# Fitting a minibinder to a DUF7793 domain-containing protein

The site on this DUF7793 domain-containing protein poses a problem of mixed chemistry. Nonpolar side chains on its helices lie beside polar groups and an acidic loop, so a binder must cover the greasy surface while accommodating the charges around it.

Target sequence: MHATIDIGPATLERVRPDLVVIRFKPGTIADPASFQQSMGARKEHCSDTPHMVMLVAPEDVDFDPSVLGKNHYKDQGAEAFTLGLALVSRNPTLMNILELYYALHPAPFPVSFFREESEALPWVEAQLARRKV

Starting minibinder sequence: MKRDSDSSSDDSDDDEKFEEFVIEEVKYAFGDEFDDDDIVDELRKKLREVRRKSNDDDDVRAELVVAIVDFLRDNFGSNRPFQRIMIAIVRRAQ

Co-folded model of the target and the binder:
């Protein structure tokens, strides 16, 4: 049975060994601290097995532009255990910033953007299926 | 004593070209809302301040992008979708 971990601005749930879901709480701000807390929690609880990440943000999650100032995945060493990232939100401004983030700080893993979890899950499954060869 | 005469004049031409590129992209995206010379000068000042404050460990490219995003949010609102102009700016900034 998997447990949900409260990491402050978000919750983390390892729904299976190769998939972690991170859900930002309503009204939070995507900023350097929230990225650090998210990656730190994954490092502490999930780094034993490389996994896909689905990051879900409600429409009322805002951002602090300072999040763009650093490659947080590289700085935290999270590239080593991240197989790929699905970013899910209906907030177009937040999604624009996240697209900009990965244009500025290219990831060594696939990143894709979705409006709904139901759209993201098939992509996540496809990424995992490719790696089972 | 005078020392540093030989270090950076070629970079200032590229900096000015980047500034003009950013201004043109914002004008294209926002048109009449960005026609005021005072607002244009404000953007130039922010970009130059980033470069002046940066040190060897800083990602100047990322800090310039932060400054432009801050500027756009401050002057045109946080709900504006400016992804296209910012992607172009990121690619130009290298």
């Amino acid at each position: 049975m998997h447990a949900t971990i409260d990491i402050g601005p978000a919750t983390l749930e390892r729904v299976r060994p190769d998939l972690v879901v991170i859900r930002f709480k309503p009204g939070t701000i995507a900023d350097p601290a929230s990225f650090q807390q998210s990656m730190g929690a994954r490092k502490e609880h999930c780094s034993d097995t490389p996994h896909m990440v689905m990051l879900v943000a409600p429409e009322d999650v805002d951002f602090d532009p300072s999040v763009l100032g650093k490659n947080h995945y590289k700085d935290q060493g999270a590239e080593a255990f991240t197989l790929g990232l699905a970013l899910v939100s209906r907030n177009p401004t937040l999604m624009n910033i996240l697209e900009l983030y990965y244009a500025l700080h290219p990831a060594p893993f696939p990143v894709s953007f979705f409006r709904e979890e139901s759209e993201a899950l098939p992509w996540v499954e496809a990424q995992l299926a490719r790696r089972k060869v | 004593m005078k020392r540093d005469s030989d270090s950076s004049s070629d970079d200032s031409d590229d900096d000015e070209k980047f500034e003009e590129f950013v201004i043109e992209e914002v004008k294209y995206a926002f048109g009449d809302e960005f026609d005021d010379d005072d607002i244009v000068d404000e953007l130039r000042k922010k970009l130059r301040e980033v470069r002046r404050k940066s040190n060897d460990d800083d990602d100047v490219r990322a800090e310039l992008v932060v400054a432009i995003v801050d500027f756009l949010r401050d002057n045109f609102g946080s709900n504006r979708p400016f992804q296209r102009i910012m992607i172009a700016i990121v690619r130009r900034a290298q």

All structures and binding outcomes here come from computation, with nothing measured. The 94-residue binder meets the site with helices 3 and 4. Each mutant is made from, and compared with, the template, meaning the best design so far.

## D70R

Binder Asp70, on helix 3, rests against target Pro65 and becomes arginine. This edit is expected to enhance affinity, and the mutant becomes the template.

Arg70 keeps the proline contact and forms a salt bridge with target Asp64. A longer side chain probably suits this edge better than a short aspartate, though the contributions of length and charge cannot be separated here.

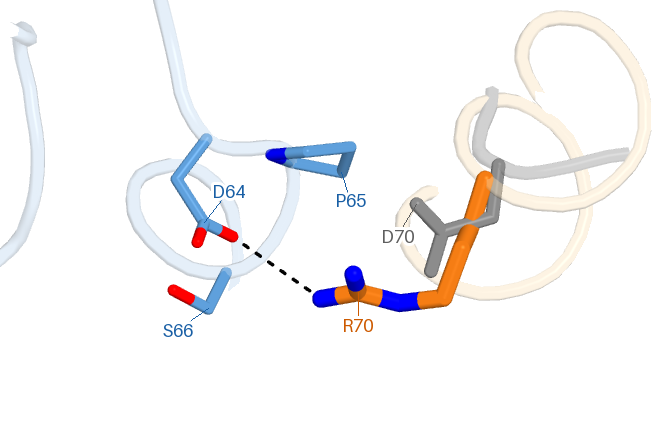
D70R beside target Asp64, Pro65 and Ser66, with the old side chain in gray, the new one in orange and target residues in blue. Throughout, dashed lines are the polar contacts of just the one model drawn; the text goes by what most predictions agree on, which may be fewer bonds.

## N79E/A93L

The binder's loop residue Asn79 grazes target Thr93, while its Ala93, on helix 4, has no lasting contact. The mutant ranks higher, and both edits are carried forward.

Leu93 now reaches target Ala103, whereas Glu79 finds no partner. Elsewhere, binder Gln83 leaves target Asn96 and binder Val90 leaves target Leu104. Added nonpolar coverage from the leucine is a plausible reason for the gain, but neither edit is tested alone.

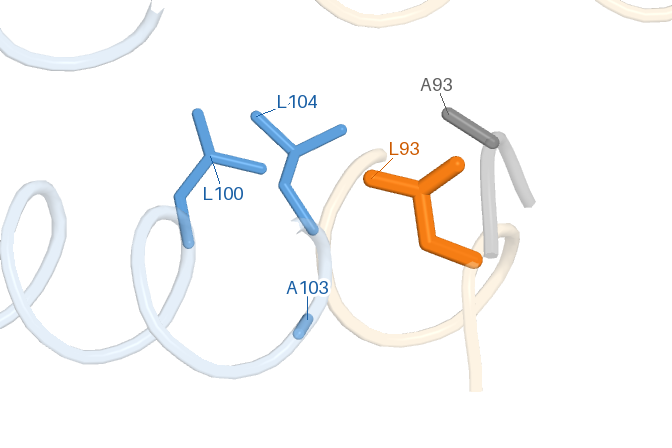
A93L near target Leu100, Ala103 and Leu104, with the old binder overlaid on the new pose.

## M86R/I87T/V90A

On binder helix 4, Met86 contacts target Leu100, Ile87 brushes target Asn96, and Val90 lies against target Glu99 and Leu100. Together, the edits are expected to reduce affinity, so the template stays.

Arg86 only skims target Asn96 and Leu100, Thr87 loses touch, and Ala90 hardly reaches target Ala103. Binder Ile89 picks up target Leu100, but that apparently cannot make up for the thinner packing along this helix.

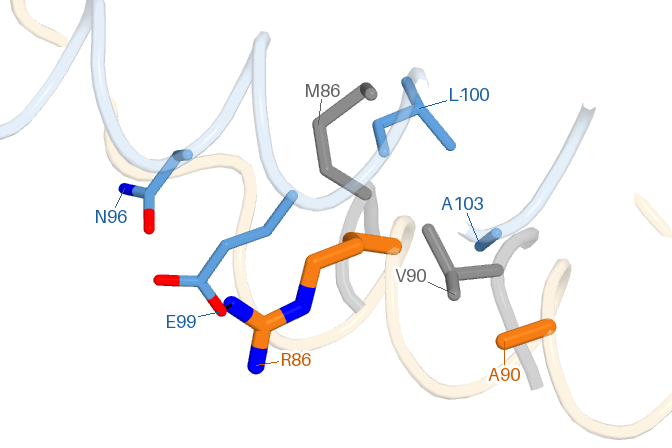
M86R/V90A near target Asn96, Glu99, Leu100 and Ala103, with the old binder overlaid on the new pose.

## R61Q/R70F/Q83L

In the template, binder Arg61 lightly touches target Leu104, Arg70 contacts target Asp64 and Pro65, and Gln83 hydrogen-bonds to target Thr93. This mutant ranks lower and is set aside.

Gln61 has no steady partner, Phe70 retains only the proline, and Leu83 lies against target Asn96, Glu99 and Leu100. Helix 4 gains nonpolar contacts, but helix 3 loses several interactions, including the salt bridge from binder Arg73 to target Asp62. Trading polar interactions for hydrophobic bulk seems a poor exchange here.

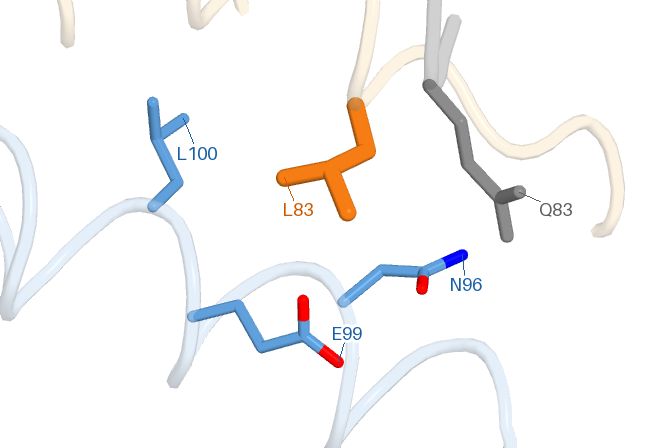
Q83L beside target Asn96, Glu99 and Leu100, with the old binder overlaid on the new pose.

## V65A/R73M

Binder Val65 covers target Leu100 and Leu104. Further along helix 3, Arg73 pairs with target Asp62, hydrogen-bonds to the backbone of target Phe63 and leans on that residue. Changing both is expected to reduce affinity, and neither edit is kept.

Ala65 reaches only target Leu104. Met73 sits against target Phe63 and Pro65 but cannot reproduce the guanidinium's polar bonds. Either loss could explain the drop, which comes despite a new hydrogen bond from binder Arg61 to the target Leu104 backbone.

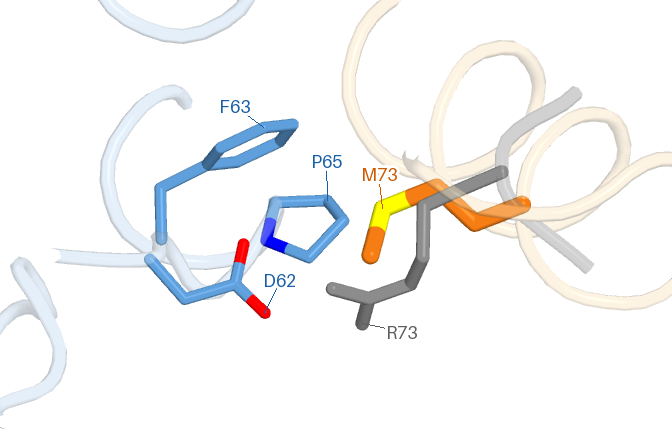
R73M beside target Asp62, Phe63 and Pro65.

## A62G/V69L/F82L

Binder Ala62 faces target Gly69, Val69 nestles among target Phe63, Pro65 and Leu68, and Phe82 touches target Thr93. The mutant ranks below the template, which is retained.

Gly62 makes only glancing contacts, Leu69 holds just target Pro65, and Leu82 comes away from the surface. Binder Val65 also loses target Leu100. The likely cause is a looser fit, and glycine may weaken helix 3 as well.

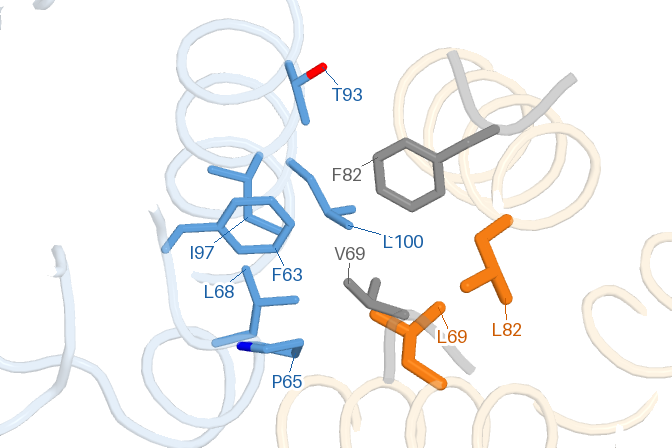
V69L/F82L near target Phe63, Pro65, Leu68, Thr93, Ile97 and Leu100.

## M1Y/V69L/R73Y

Binder Met1 has no stable target contact, Val69 meets target Phe63, Pro65 and Leu68, and Arg73 bonds to target Asp62 and Phe63. Affinity is expected to fall with these edits, so they are dropped.

Tyr1 remains unengaged, and Leu69 again keeps only the proline. Tyr73 rests on target Phe63 and Pro65 without arginine's polar bonds, while binder Arg70 slips off target Pro65. Leucine's shape may fit poorly at 69, although the lost bonds at 73 are an equally good explanation.

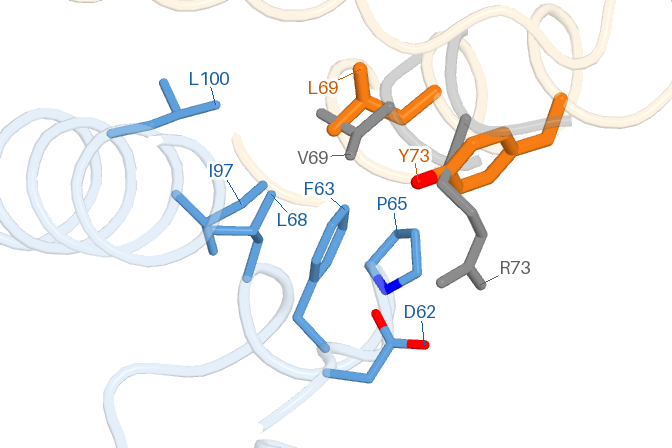
V69L/R73Y near target Asp62, Phe63, Pro65 and Leu68.

## V66S/V69I

Binder Val66 lies over target Pro65, Ser66 and Leu68, one helical turn from Val69 and its contacts with target Phe63, Pro65 and Leu68. The mutant ranks about level with the template, which stays.

Binder Ser66 exchanges packing for a hydrogen bond to the target Pro65 backbone. Ile69 preserves all of valine's partners, suggesting that a β-branched side chain, which forks close to the backbone, fits here better than leucine.

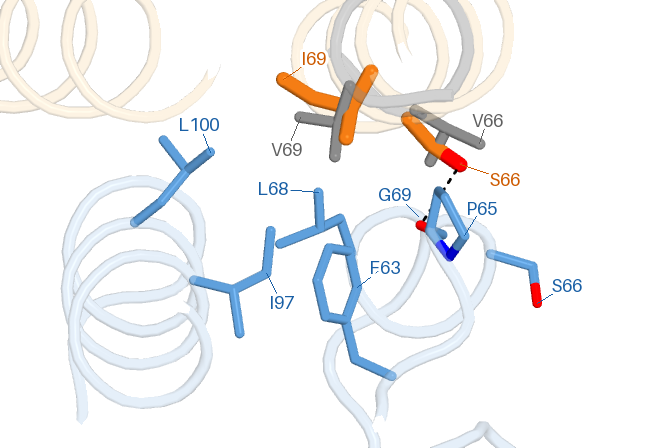
V66S/V69I near target Phe63, Pro65, Ser66, Leu68 and Gly69.

## A62I/Q83K

Binder Ala62 sits against target Gly69, and Gln83 hydrogen-bonds to target Thr93. This pair of edits is expected to reduce affinity sharply and is discarded.

Ile62 still touches the glycine, Lys83 contacts target Asn96 without the threonine bond, and binder Val66 loses target Ser66. Isoleucine could be too bulky for such a close approach, but these modest contact changes do not fully explain so large a drop.

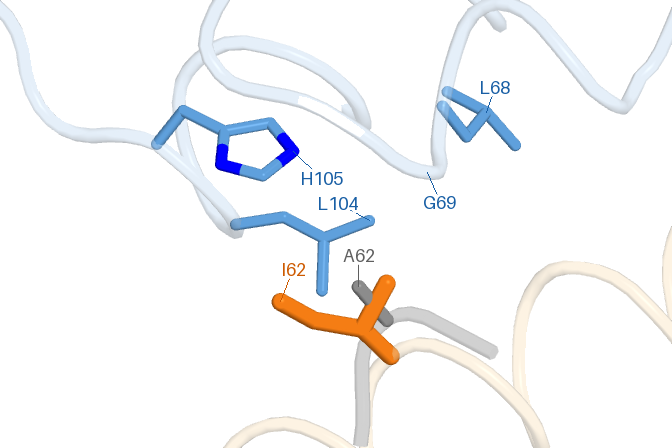
A62I near target Leu68, Gly69, Leu104 and His105.

## V66P/R73E

Both edits fall on helix 3, where binder Val66 covers target Pro65, Ser66 and Leu68, and Arg73 bonds to target Asp62 and Phe63. The mutant ranks far lower, leaving the template in place.

No reliable bound arrangement emerges, so new contacts cannot be assigned. Proline lacks the backbone NH that a helix needs, and glutamate would bring negative charge toward target Asp62. Either could be disruptive.

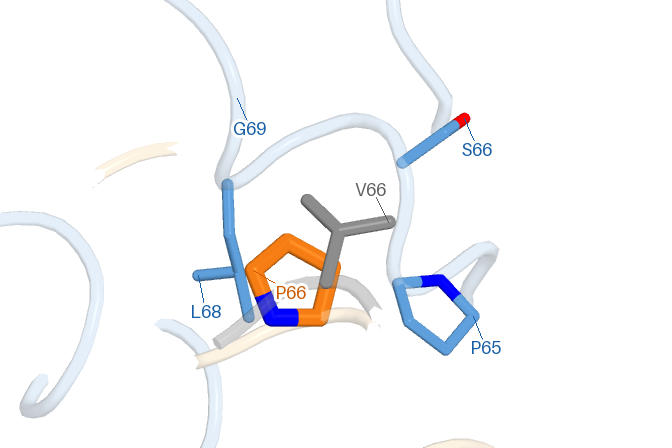
V66P near target Pro65, Ser66, Leu68 and Gly69.

## Q83N/M86I/V90K

Along binder helix 4, Gln83 bonds to target Thr93, Met86 touches target Leu100, and Val90 contacts target Glu99 and Leu100. The combination is expected to enhance affinity and becomes the new template.

Asn83 hydrogen-bonds to both target Thr93 and Asn96, and Ile86 spans target Asn96, Ile97 and Leu100. Lys90 keeps valine's contacts while adding a salt bridge to target Glu99. Binder Phe82, Ile87 and Ile89 also gain packing. The whole helix seems to seat more closely, though no single edit can take the credit.

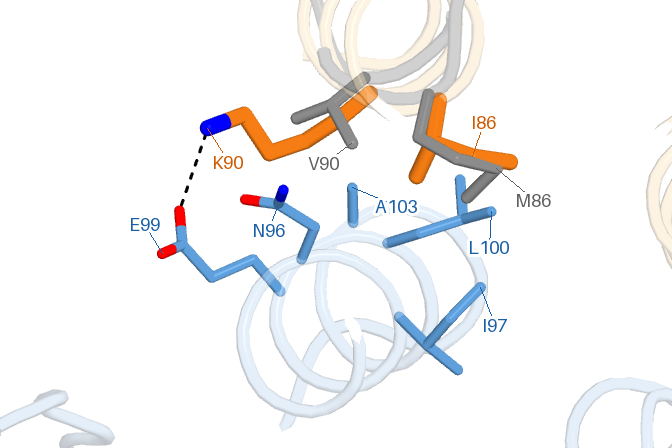
M86I/V90K near target Asn96, Ile97, Glu99, Leu100 and Ala103.

## R70E/K90R

Binder Arg70 forms a salt bridge with target Asp64, as Lys90 does with target Glu99. Expected affinity is essentially unchanged by these edits, and the template is kept.

Arg90 reproduces lysine's interactions. Glu70 loses the salt bridge but stays on target Pro65, and binder Ala62 gains target Leu104. Unless these effects offset one another, the ion pair at 70 appears dispensable, and the earlier gain over aspartate may owe more to side-chain length.

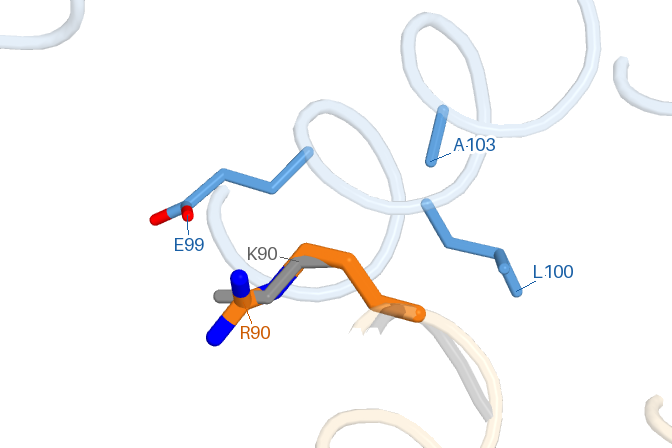
K90R beside target Glu99, Leu100 and Ala103.

## I39N/D58E/D59E

Binder Ile39, on helix 2, and Asp58, in a loop, have no persistent target contacts, while Asp59 grazes target His105. The mutant ranks about the same and is not adopted.

None of the new residues engages the target, which probably explains the indifference. Binder Arg73 stops packing against target Phe63, at no evident cost.

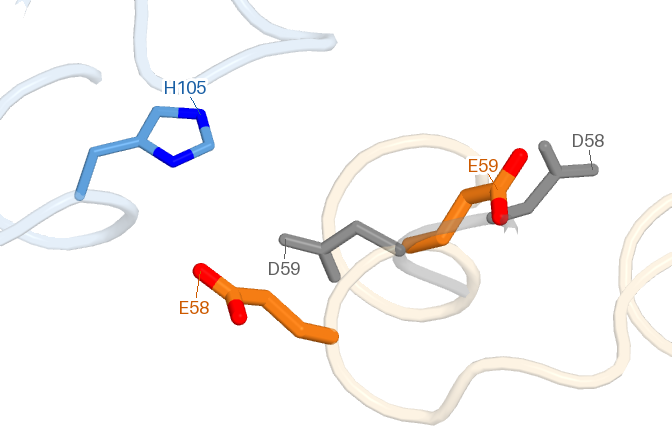
D58E/D59E near target His105.

## D58E/R84K

Neither binder Asp58 nor Arg84, on helix 4, holds a steady contact with the target. No appreciable change in affinity is expected, and the template stands.

Both replacements conserve charge and remain unengaged. Binder Arg73 again loses its packing on target Phe63 while keeping its polar bonds, hinting that those bonds matter more.

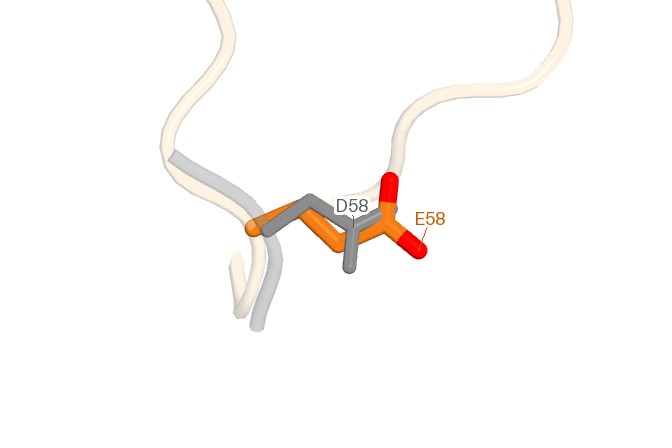
D58E, with no target residue close enough to be drawn.

## R80K

Binder Arg80, on helix 4, has no regular partner on the target. With lysine there, the mutant ranks alongside the template and does not replace it.

Lys80 likewise makes no steady contact, so the swap probably leaves the interface undisturbed.

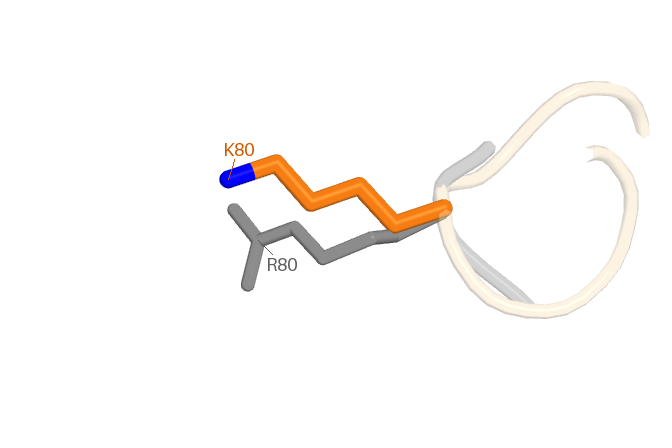
R80K, with no target residue within drawing range.

## D59Y/R70K/R73E

Binder Asp59 brushes target His105, while Arg70 and Arg73 pair with target Asp64 and Asp62, respectively. A large reduction in affinity is expected, and the edits are not carried forward.

The complex cannot be modelled with confidence. R73E is shared with the earlier mutant that lost its pose, making repulsion from the target's acidic loop a likely cause, although that edit is never isolated.

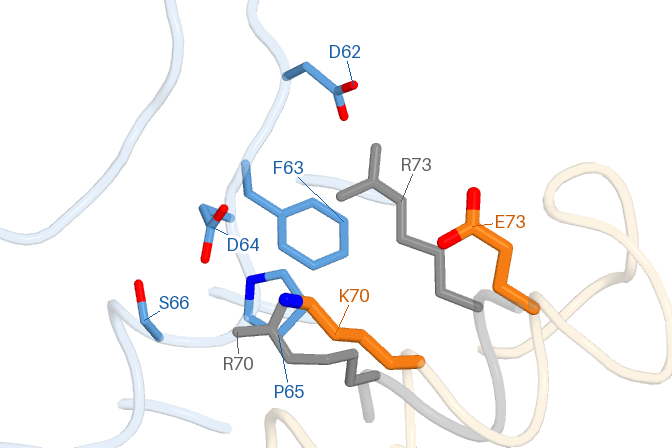
R70K/R73E near target Asp62, Phe63, Asp64 and Pro65, with the mutant overlaid on the template's pose.

## A62Q/N83D/L93F

Binder Ala62 contacts target Gly69, Asn83 bonds to target Thr93 and Asn96, and Leu93 covers target Ala103 and Leu104. This mutant ranks lower, so the template holds.

Gln62 touches target His105 instead of the glycine. Asp83 keeps the threonine bond but loses the one to target Asn96, perhaps because it lacks the amide NH₂. Phe93 retains leucine's partners, which points suspicion toward the other two edits.

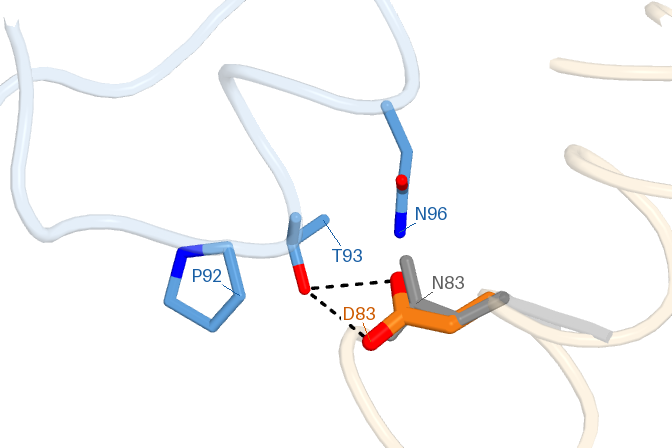
N83D beside target Pro92, Thr93 and Asn96.

## What the target wants from a binder

The best design carries D70R/N79E/Q83N/M86I/V90K/A93L. It ranks far higher than the start, and its interface is predicted with confidence.

Final sequence: MKRDSDSSSDDSDDDEKFEEFVIEEVKYAFGDEFDDDDIVDELRKKLREVRRKSNDDDDVRAELVVAIVRFLRDNFGSERPFNRIIIAIKRRLQ

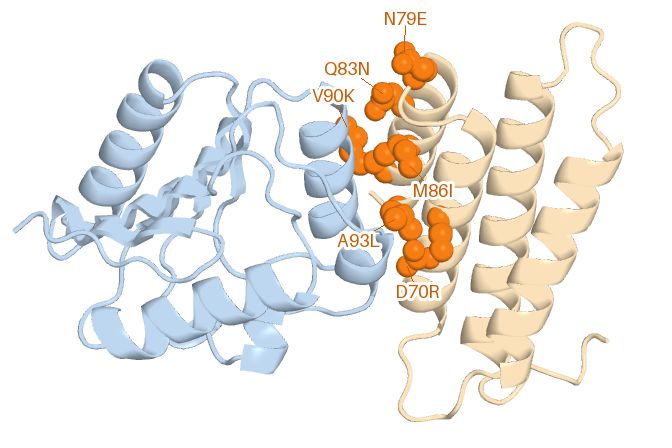
The final complex, with the target in pale blue, the binder in pale orange and side chains that differ from the start as orange spheres.

On binder helix 3, the predictions favor compact nonpolar residues: alanine at 62 against target Gly69, valine at 65 over target Leu68, Leu100 and Leu104, and valine or isoleucine at 69 against target Phe63, Pro65 and Leu68. Binder position 66 takes valine, or serine when paired with Ile69. At the target's acidic loop, arginine is preferred at binder position 73, bonding to target Asp62 and the Phe63 backbone. Binder position 70 appears to accept a longer side chain of either charge over target Pro65.

On helix 4, the predictions favor asparagine at 83 for target Thr93 and Asn96, and lysine or arginine at 90 to cover target Leu100 and pair with Glu99. Hydrophobic binder residues complete the surface, with Phe82, Ile86 and Ile89 around target Phe63, Ile97 and Leu100, and Leu93 over target Ala103 and Leu104.

The changes to avoid are inferred from combined edits. The predictions disfavor replacing binder Arg73, especially with glutamate, and placing proline in helix 3. They also disfavor glycine or bulky residues at binder position 62, leucine at 69, loss of the neutral amide at 83, and thinner packing over target Leu100. Conservative swaps away from the interface are expected to change little.